The starting design is an antibody Fv modelled against the co-chaperone p23 from a grass of the PACMAD clade.

Target: MIYAGWLCSPHPSTRWTQHSGFVFIVIEAPAAKDIKCILSPDGHFKFCAMGDDDLSYELDLELFDAINLEESKLTVGPRHITYLIKMADPKWWKRLLKEEGKPPAFLKIDSVSLS

Starting design: VH: QVQLVQSGAEVKKPGASVKVSCKASGYTSLFNLRSWVRQAPGQGLEWMGVILNELLEEYAQKLQGRVTMTTDTSTSTAYMELRSLRSDDTAVYYCARDSDYGMGVWGQGTTVTVSS VL: DIQMTQSPSSLSASVGDRVTITCRASEDINDALSWYQQKPGKAPKLLIYAADNLQTGVPSRFSGSGSGTDFTLTISSLQPEDFATYYCQQRYTTPTFGQGTKLEIK

A model of the two together, with the target as the first chain:
Amino acid sequence: MIYAGWLCSPHPSTRWTQHSGFVFIVIEAPAAKDIKCILSPDGHFKFCAMGDDDLSYELDLELFDAINLEESKLTVGPRHITYLIKMADPKWWKRLLKEEGKPPAFLKIDSVSLS
Amino acid sequence: QVQLVQSGAEVKKPGASVKVSCKASGYTSLFNLRSWVRQAPGQGLEWMGVILNELLEEYAQKLQGRVTMTTDTSTSTAYMELRSLRSDDTAVYYCARDSDYGMGVWGQGTTVTVSS
Amino acid sequence: DIQMTQSPSSLSASVGDRVTITCRASEDINDALSWYQQKPGKAPKLLIYAADNLQTGVPSRFSGSGSGTDFTLTISSLQPEDFATYYCQQRYTTPTFGQGTKLEIK
């Protein structure tokens, strides 16, 4: 495959939901190593990790609104990374991302509870 | 299909505690939130709180200090414990599978009667 | 906490009637409003989420509308199985229920 000068970083499958002034983000990244997860109070979320075979996982998201970093919690599991994010203003978000429109294909709301 | 099965009816005296279980079976999401709602005889629904494992617990302000919600992920079971029971805690206690828009799956309810 | 007030507290209607139940929030909740149906001795059942979205398996005679502070649940042609108590719930902040509306057959 010819992508001279470029390495395509796959976006891991990511699901989200919200409840009680929290946003829950789950990132599907099995066997991830060297996990770096940076969340800024203004709602900028970055995720980087190393996978197998020189594959890297990257996310760079601008969240709908500001968050409370001190009350937010990251959990690393064997196949999933979960970020519990406290909203700075704990009110329902109409979407995860600040940008309006169709979300990226890798990002899905957790719809299992609706069935 | 997700199903929620709750523990059986309880009769308690004032001052005691009750612990109701709620076991989930079938397909579940990665966000397995359980909310608890109670309903006194002839009354409406009262939201009590929500639990997601060790990540989130939030309780109705009225119940702060008297209620504890826990989960056991190995058995997909949520628990609600209400302490210092009073006669006005007599109610049917429901657990529900919760999401950002609503409580889509409900347990069958657990009747708790508090009488001297 | 956001208070939810339902109207009416009860109503009687005949099979085939169009029924409207309202729910008013004490402050703007956008469209974070759900409707539930409860029959005697049974757990509640989700009907409508996000103000106007019909839950899977719920008959199309049920519909929801509204945003902000005023919301409406409509049953376009009442059926015998629709006798129940109906509750709204705001989900904008800490969830709270309305006091309920009992629908009885005339």
């Amino acid at each position: 495959m010819i992508y001279a000068g470029w390495l395509c970083s796959p976006h891991p499958s990511t699901r989200w939901t919200q409840h009680s002034g929290f946003v829950f983000i789950v990132i599907e990244a099995p066997a991830a190593k060297d996990i770096k997860c940076i969340l800024s109070p203004d709602g900028h979320f970055k995720f980087c990790a190393m996978g197998d075979d020189d594959l890297s996982y990257e996310l760079d998201l601008e969240l709908f609104d500001a968050i409370n970093l001190e009350e937010s919690k990251l959990t690393v599991g064997p196949r999933h990374i979960t970020y519990l994010i406290k909203m700075a203003d704990p009110k329902w978000w109409k979407r995860l991302l600040k940008e309006e429109g169709k979300p990226p294909a890798f990002l899905k709301i957790d719809s299992v509870s609706l069935s | 299909q997700v199903q929620l099965v709750q523990s059986g009816a309880e009769v308690k005296k004032p001052g005691a505690s009750v612990k109701v279980s709620c076991k989930a079976s079938g397909y579940t999401s990665l966000f397995n939130l359980r909310s608890w709602v109670r309903q006194a005889p002839g009354q409406g629904l009262e939201w009590m709180g929500v639990i997601l494992n060790e990540l989130l617990e939030e309780y109705a302000q009225k119940l702060q200090g008297r209620v504890t919600m826990t989960t056991d992920t190995s058995t997909s079971t949520a628990y609600m414990e209400l302490r210092s029971l009073r006669s006005d805690d007599t109610a049917v206690y429901y657990c529900a599978r919760d999401s950002d828009y609503g409580m889509g799956v409900w347990g069958q309810g657990t009747t708790v009667t508090v009488s001297s | 906490d956001i208070q939810m007030t339902q109207s009416p507290s009860s109503l009687s209607a005949s099979v085939g009637d169009r029924v409207t139940i309202t729910c008013r929030a004490s402050e703007d909740i956008n469209d974070a409003l759900s409707w539930y149906q409860q029959k005697p001795g049974k757990a509640p059942k989700l009907l409508i989420y996000a103000a106007d979205n019909l839950q899977t398996g719920v008959p199309s005679r049920f519909s929801g509308s509204g945003s902000g502070t005023d919301f409406t649940l409509t049953i376009s042609s009442l059926q015998p199985e629709d006798f129940a108590t109906y509750y709204c719930q705001q989900r904008y902040t800490t969830p709270t229920f309305g006091q309920g509306t009992k629908l009885e057959i005339k």

Numbering is sequential along each chain. Binder residues carry HC (heavy chain) or LC (light chain), and all others belong to the target. The heavy chain lies across a group of strands, with HC Phe31 against Arg15, Trp16, Thr17, Phe24, Val26 and nearby Asp110, and HC Asp98 hydrogen-bonded to His19. The light chain meets the Trp92 loop and helical Leu114.

Every structure and outcome here is computed, with no assay behind it. Each mutant is compared with the template, the best design so far.

## HC D100E

Is predicted binding gained or reduced with HC D100E? Neither; it is about the same. In CDR-H3, HC Asp100 rests against Gln18 and Ile109. The longer glutamate keeps the charge and the Ile109 contact and hydrogen-bonds to Gln18, while LC Gln55 stops packing against Leu114. Either acid seems to fit.

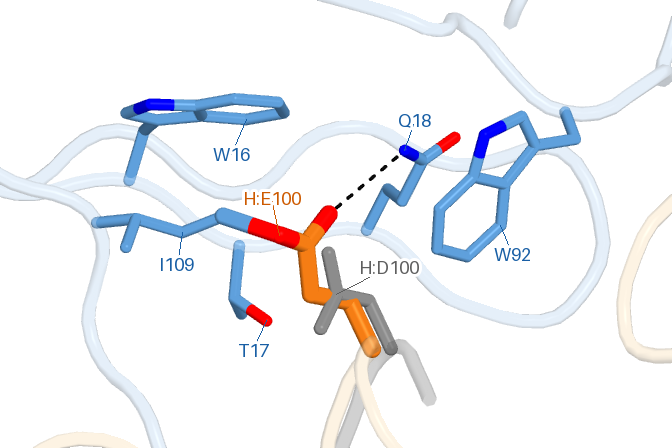
HC D100E near Thr17, Gln18, Trp92 and Ile109, with the old side chain gray, the new one orange and target residues blue. Each close-up shows one of several predicted models, with close polar atoms joined by dashes; the text follows the consensus of the predictions, so the two can differ.

## HC D100E/LC P95E

Up, down or flat: where does HC D100E/LC P95E send predicted binding? Flat. HC Glu100 now hydrogen-bonds to Thr17 and lies against Gln18 and Trp92. In CDR-L3, LC Pro95 only grazes Ser20, whereas its replacement hydrogen-bonds to His19. The new bonds bring no net gain, perhaps because acids pay to shed their water.

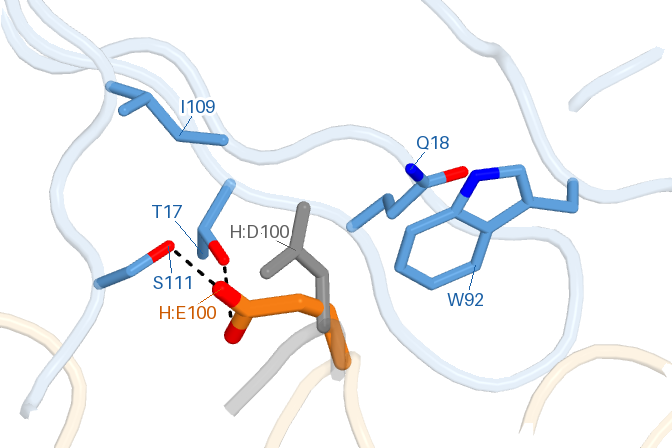
HC D100E with Thr17, Gln18, Trp92 and Ile109.

## LC T56I

Does LC T56I reduce predicted binding? No, it holds. This CDR-L2 position sits at the rim, where threonine brushes Leu114 and isoleucine brushes Ser113. LC Gln55 loses its packing on Leu114. A greasier side chain probably has too little to bury here to matter.

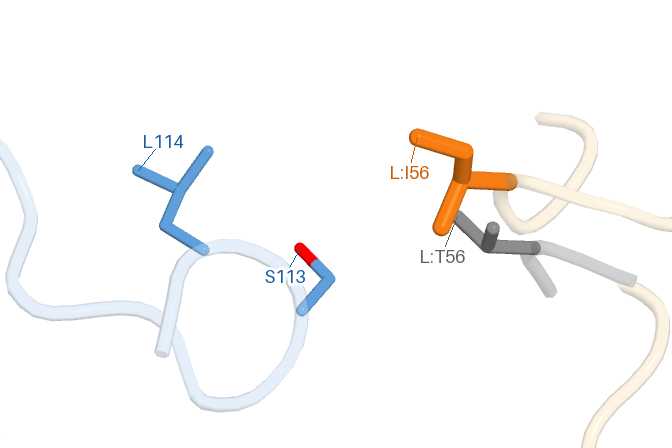
LC T56I beside Ser113 and Leu114.

## HC F31N

Does HC F31N sacrifice predicted binding strength? Yes, a great deal. The CDR-H1 phenylalanine spreads from Arg15 across to Phe24, Val26 and Asp110. A small polar amide may suit this partly hydrophobic patch poorly, but the mutant has no reliable modelled placement, so its contacts cannot confirm that.

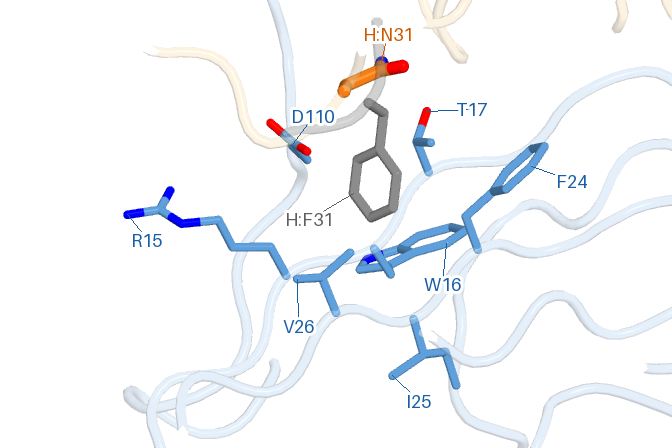
HC F31N with Arg15, Trp16, Thr17, Phe24, Val26 and Asp110.

## HC Y101I

True or false: HC Y101I strengthens predicted binding. True, it improves, and this mutant becomes the template. In CDR-H3, HC Tyr101 makes only glancing contact with Trp92 and Ile109. Isoleucine settles against Leu114, which LC Gln55 no longer packs on. Two aliphatic side chains plausibly make the better match.

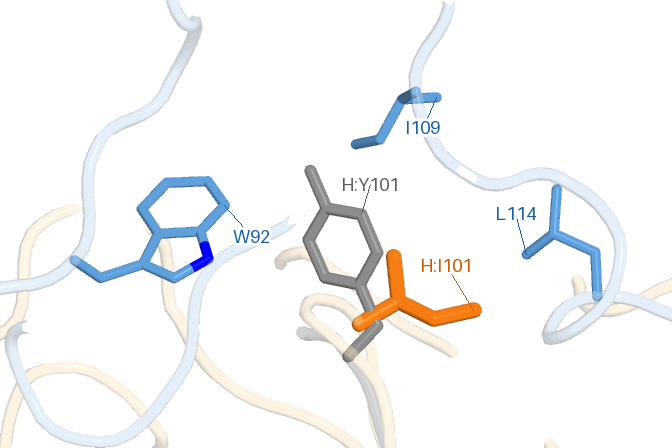
HC Y101I with Trp92, Ile109 and Leu114.

## LC A32G

Before ordering LC A32G, should you expect better or worse binding than the template's? Worse, so the template stays. In CDR-L1, LC Ala32 presses its methyl group against Trp92, which glycine hardly reaches. LC Ala50 picks up a Trp92 contact, and HC Leu56 leaves Ser20. Losing the methyl probably loosens the fit around the tryptophan.

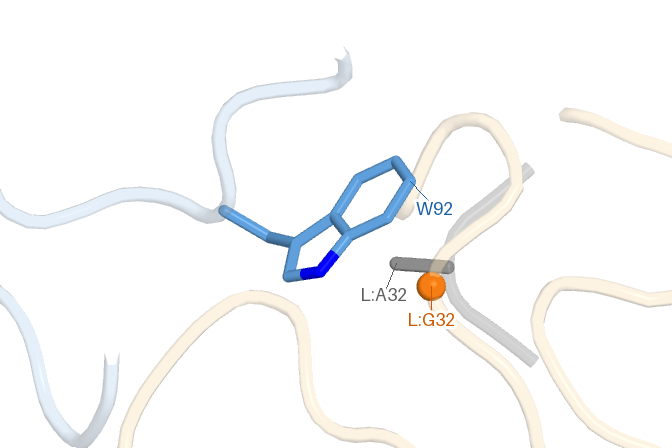
LC A32G beside Trp92.

## HC F31I/D100Y

Is predicted binding gained or reduced with HC F31I/D100Y? Reduced. HC Ile31 retains Thr17, Phe24, Val26 and Asp110 but gives up Arg15 and Trp16. HC Tyr100 lies against Gln18, Trp92 and Ile109, and the position's backbone hydrogen bond moves from Trp92 to Gln18. HC Leu56 and HC Glu58 lose packing on Ser20. Neither replacement can be blamed separately.

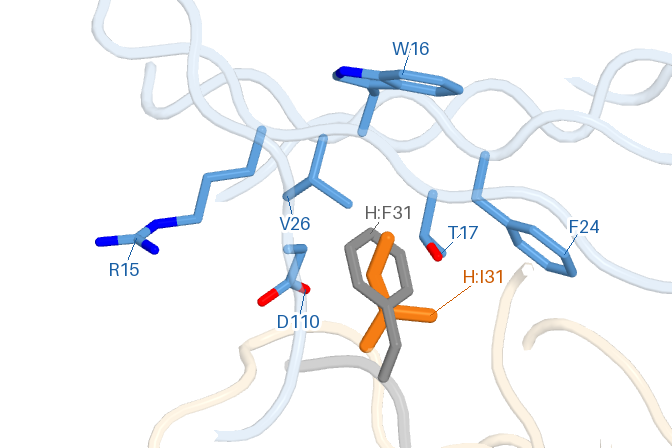
HC F31I with Arg15, Trp16, Thr17, Phe24, Val26 and Asp110.

## LC N30D/D31E

Up, down or flat: how does LC N30D/D31E affect predicted binding? Up, and both replacements enter the template. In CDR-L1, LC Asn30 barely reaches Lys94, whereas aspartate forms a salt bridge with it and also leans on Trp92. LC Glu31 touches Trp92 less than LC Asp31 does. The charge pairing is a plausible cause, though neither replacement is tested alone.

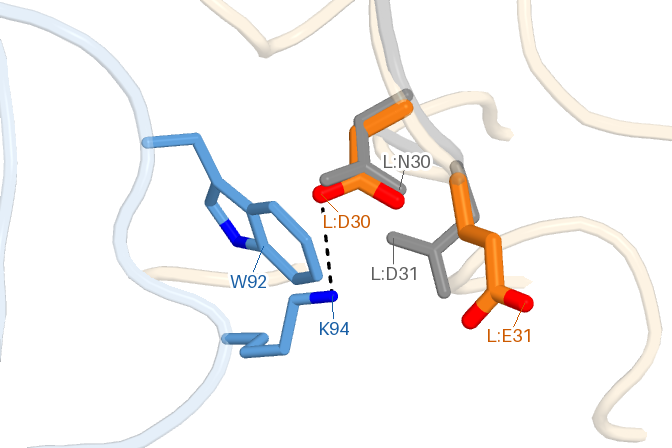
LC N30D/D31E beside Trp92 and Lys94.

## HC E58L

Does HC E58L reduce predicted binding? No, it increases it, and the replacement joins the template. In CDR-H2, HC Glu58 hydrogen-bonds to Ser20. Leucine gives up that bond and sits against Phe22, while HC Leu56 also releases Ser20. Covering an aromatic ring seems worth more here than a polar bond to a loop.

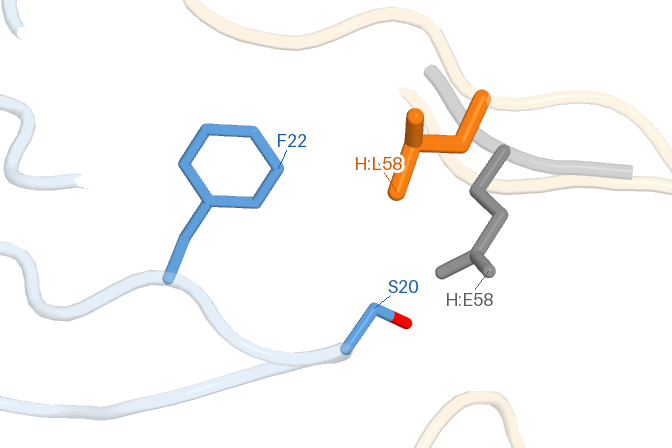
HC E58L with Ser20 and Phe22.

## LC A32G on the current template

With LC Asp30, LC Glu31 and HC Leu58 in place, does LC A32G sacrifice predicted strength? Yes, as before. Glycine again falls short of Trp92, and LC Asp30 loses its contact with that residue too. Trp92 gains packing from LC Ala50 and a backbone hydrogen bond from HC Asp100, but these apparently cannot replace the methyl.

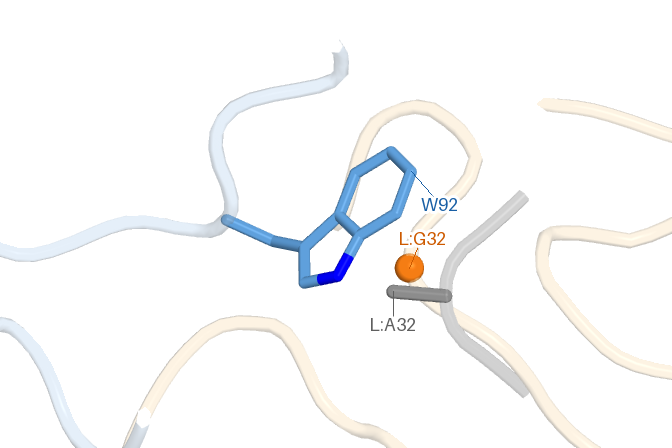
LC A32G next to Trp92.

## LC P95F

True or false: LC P95F strengthens predicted binding. False; it becomes far weaker. LC Pro95 rests on His19 in this template, and phenylalanine reaches both His19 and Ser20. HC Leu58 shifts from Phe22 to Ser20, and HC Phe31 loses Arg15. Since glutamate is tolerated here in an earlier pair, the bulky ring displacing its neighbours is a likelier cause than the loss of proline.

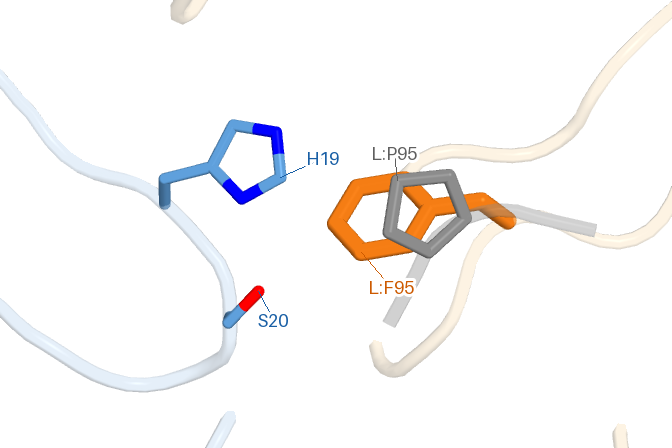
LC P95F with His19 and Ser20.

## HC L30R

If you order HC L30R, is it expected to bind better or worse than the template? Neither, it is about the same. In CDR-H1, HC Leu30 touches Arg15 and Val26. Arginine keeps Val26 and hydrogen-bonds to His80, while HC Phe31 loses Arg15 and HC Ile101 loses Leu114. Gains and losses may cancel, and the template stays.

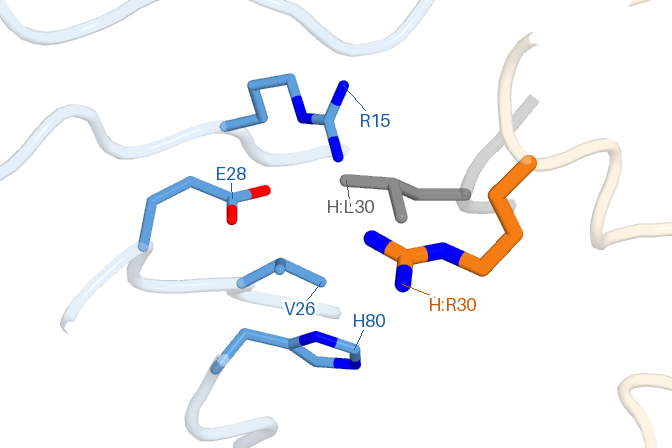
HC L30R with Arg15, Val26, Glu28 and His80.

## HC F31H/R97L

Is predicted binding gained or reduced with HC F31H/R97L? Neither. HC His31 covers only Thr17 and Asp110, but hydrogen-bonds to Asp110 through both side chain and backbone. HC Leu97 meets Val112, where the arginine only skims Ser113, and HC Leu33 takes up Phe24. These contacts may offset the phenylalanine's lost reach, though the two replacements cannot be separated.

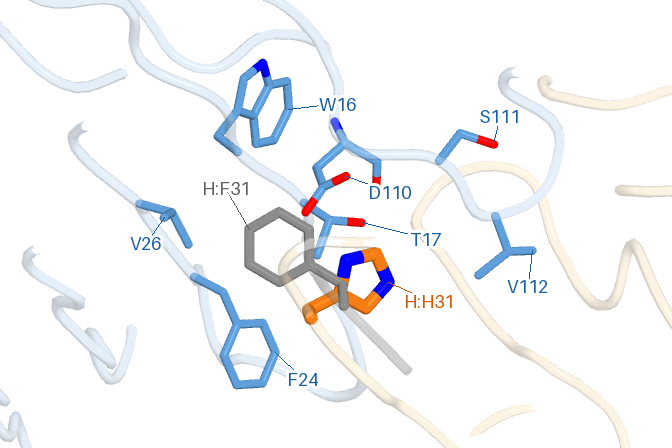
HC F31H with Trp16, Thr17, Phe24, Val26 and Asp110.

## HC L30A/S99Q

Up, down or flat: what does HC L30A/S99Q do to predicted binding? Flat. HC Ala30 still touches Arg15 and Val26 and adds a backbone hydrogen bond to Asp110. In CDR-H3, HC Ser99 makes only faint contacts, whereas glutamine bonds to the backbone of Asp110 and Val112 and rests on Ser111. HC Ile101 loses Leu114 and HC Phe31 loses Arg15, possibly cancelling any benefit.

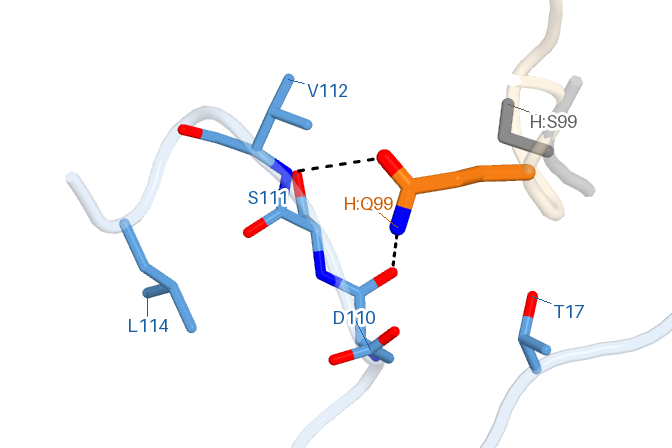
HC S99Q with Thr17, Asp110, Ser111, Val112 and Leu114.

## HC F31P

Does HC F31P reduce predicted binding? No, it holds. Proline keeps Thr17, Phe24 and Val26 but drops Arg15, Trp16 and Asp110. HC Arg97 forms a salt bridge with Asp110, HC Leu33 moves from His19 to Phe24, and HC Leu55 reaches Lys73. A compact nonpolar ring can apparently serve when its neighbours adjust, so aromaticity is not essential.

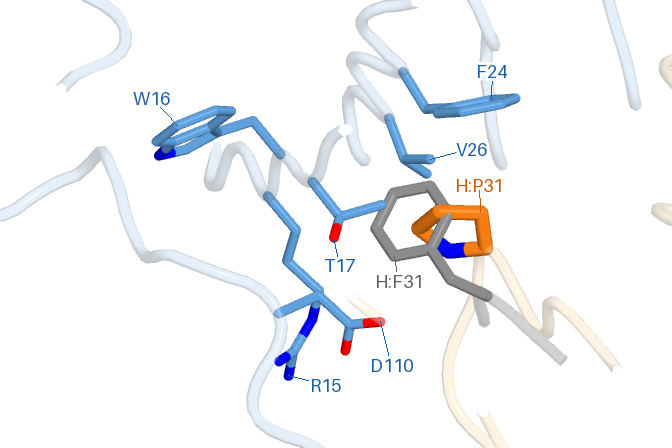
HC F31P with Arg15, Trp16, Thr17, Phe24, Val26 and Asp110.

## HC D98P

Does HC D98P sacrifice predicted strength? Yes, it does. In CDR-H3, HC Asp98 both touches His19 and hydrogen-bonds to it, while proline can only touch it. HC Leu33 also leaves His19, and LC Asp30 leaves Trp92. HC Arg97 gains a salt bridge to Asp110, but the missing histidine bond probably matters more.

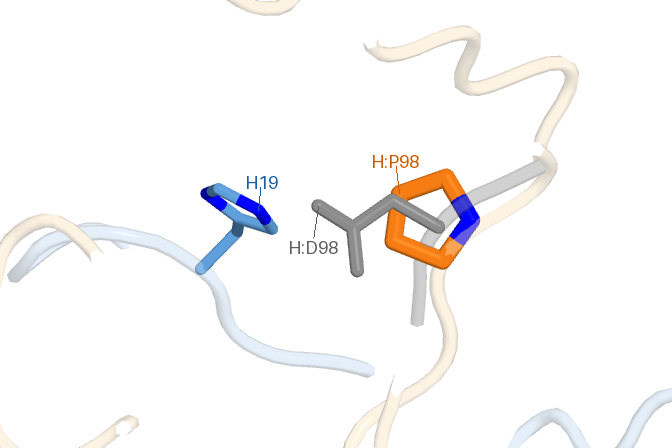
HC D98P beside His19.

## HC D98Y/S99N

True or false: HC D98Y/S99N strengthens predicted binding. False; it is much weaker. HC Tyr98 lies against His19 but hydrogen-bonds to the Gln18 backbone instead. HC Asn99 trades the serine's faint contacts for a backbone bond to Thr17, and HC Asp100 loses its packing on Gln18. The result again suggests that the bond to His19 matters, although either replacement could contribute.

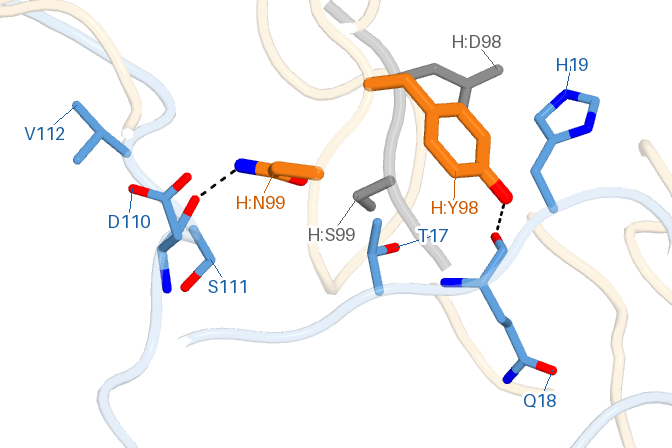
HC D98Y/S99N with Thr17, Gln18, His19 and Asp110, the old binder laid onto the new pose.

## The resulting design

The best design carries HC E58L/Y101I and LC N30D/D31E. It is predicted to bind far better than the start, with moderate confidence in the modelled interface.

Final design: VH: QVQLVQSGAEVKKPGASVKVSCKASGYTSLFNLRSWVRQAPGQGLEWMGVILNELLELYAQKLQGRVTMTTDTSTSTAYMELRSLRSDDTAVYYCARDSDIGMGVWGQGTTVTVSS VL: DIQMTQSPSSLSASVGDRVTITCRASEDIDEALSWYQQKPGKAPKLLIYAADNLQTGVPSRFSGSGSGTDFTLTISSLQPEDFATYYCQQRYTTPTFGQGTKLEIK

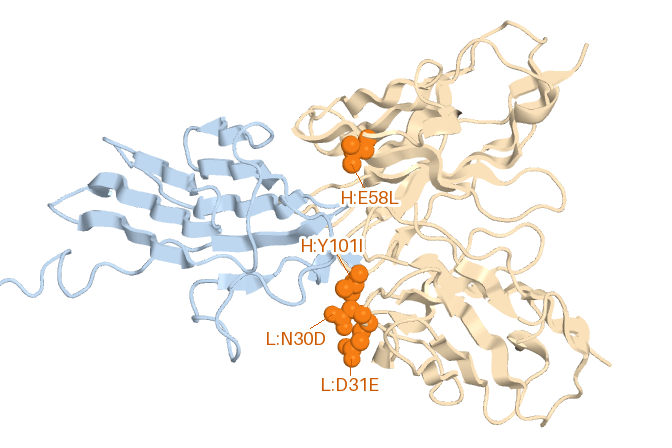
The whole final complex, with the target pale blue, the binder pale orange and the side chains that differ from the start as orange spheres.

The predictions favor aliphatic side chains on the target's hydrophobic spots: HC Leu58 on Phe22, alongside HC Leu52 and HC Leu56 on Phe24, and HC Ile101 on Leu114. Around Trp92, they favor keeping LC Ala32, with LC Tyr92 also packing there, and the acidic pair of LC Asp30 and LC Glu31, the first of which bridges to Lys94. At His19, they favor the hydrogen bond from HC Asp98. HC Phe31 spans the strands most broadly, although proline, or histidine paired with HC Leu97, fares about as well.

The models disfavor asparagine at HC 31, glycine at LC 32, phenylalanine at LC 95 and proline at HC 98, as well as the pairs HC F31I/D100Y and HC D98Y/S99N. HC 30 and LC 56 tolerate the changes tried, and extra hydrogen bonds alone do not reliably improve predicted binding.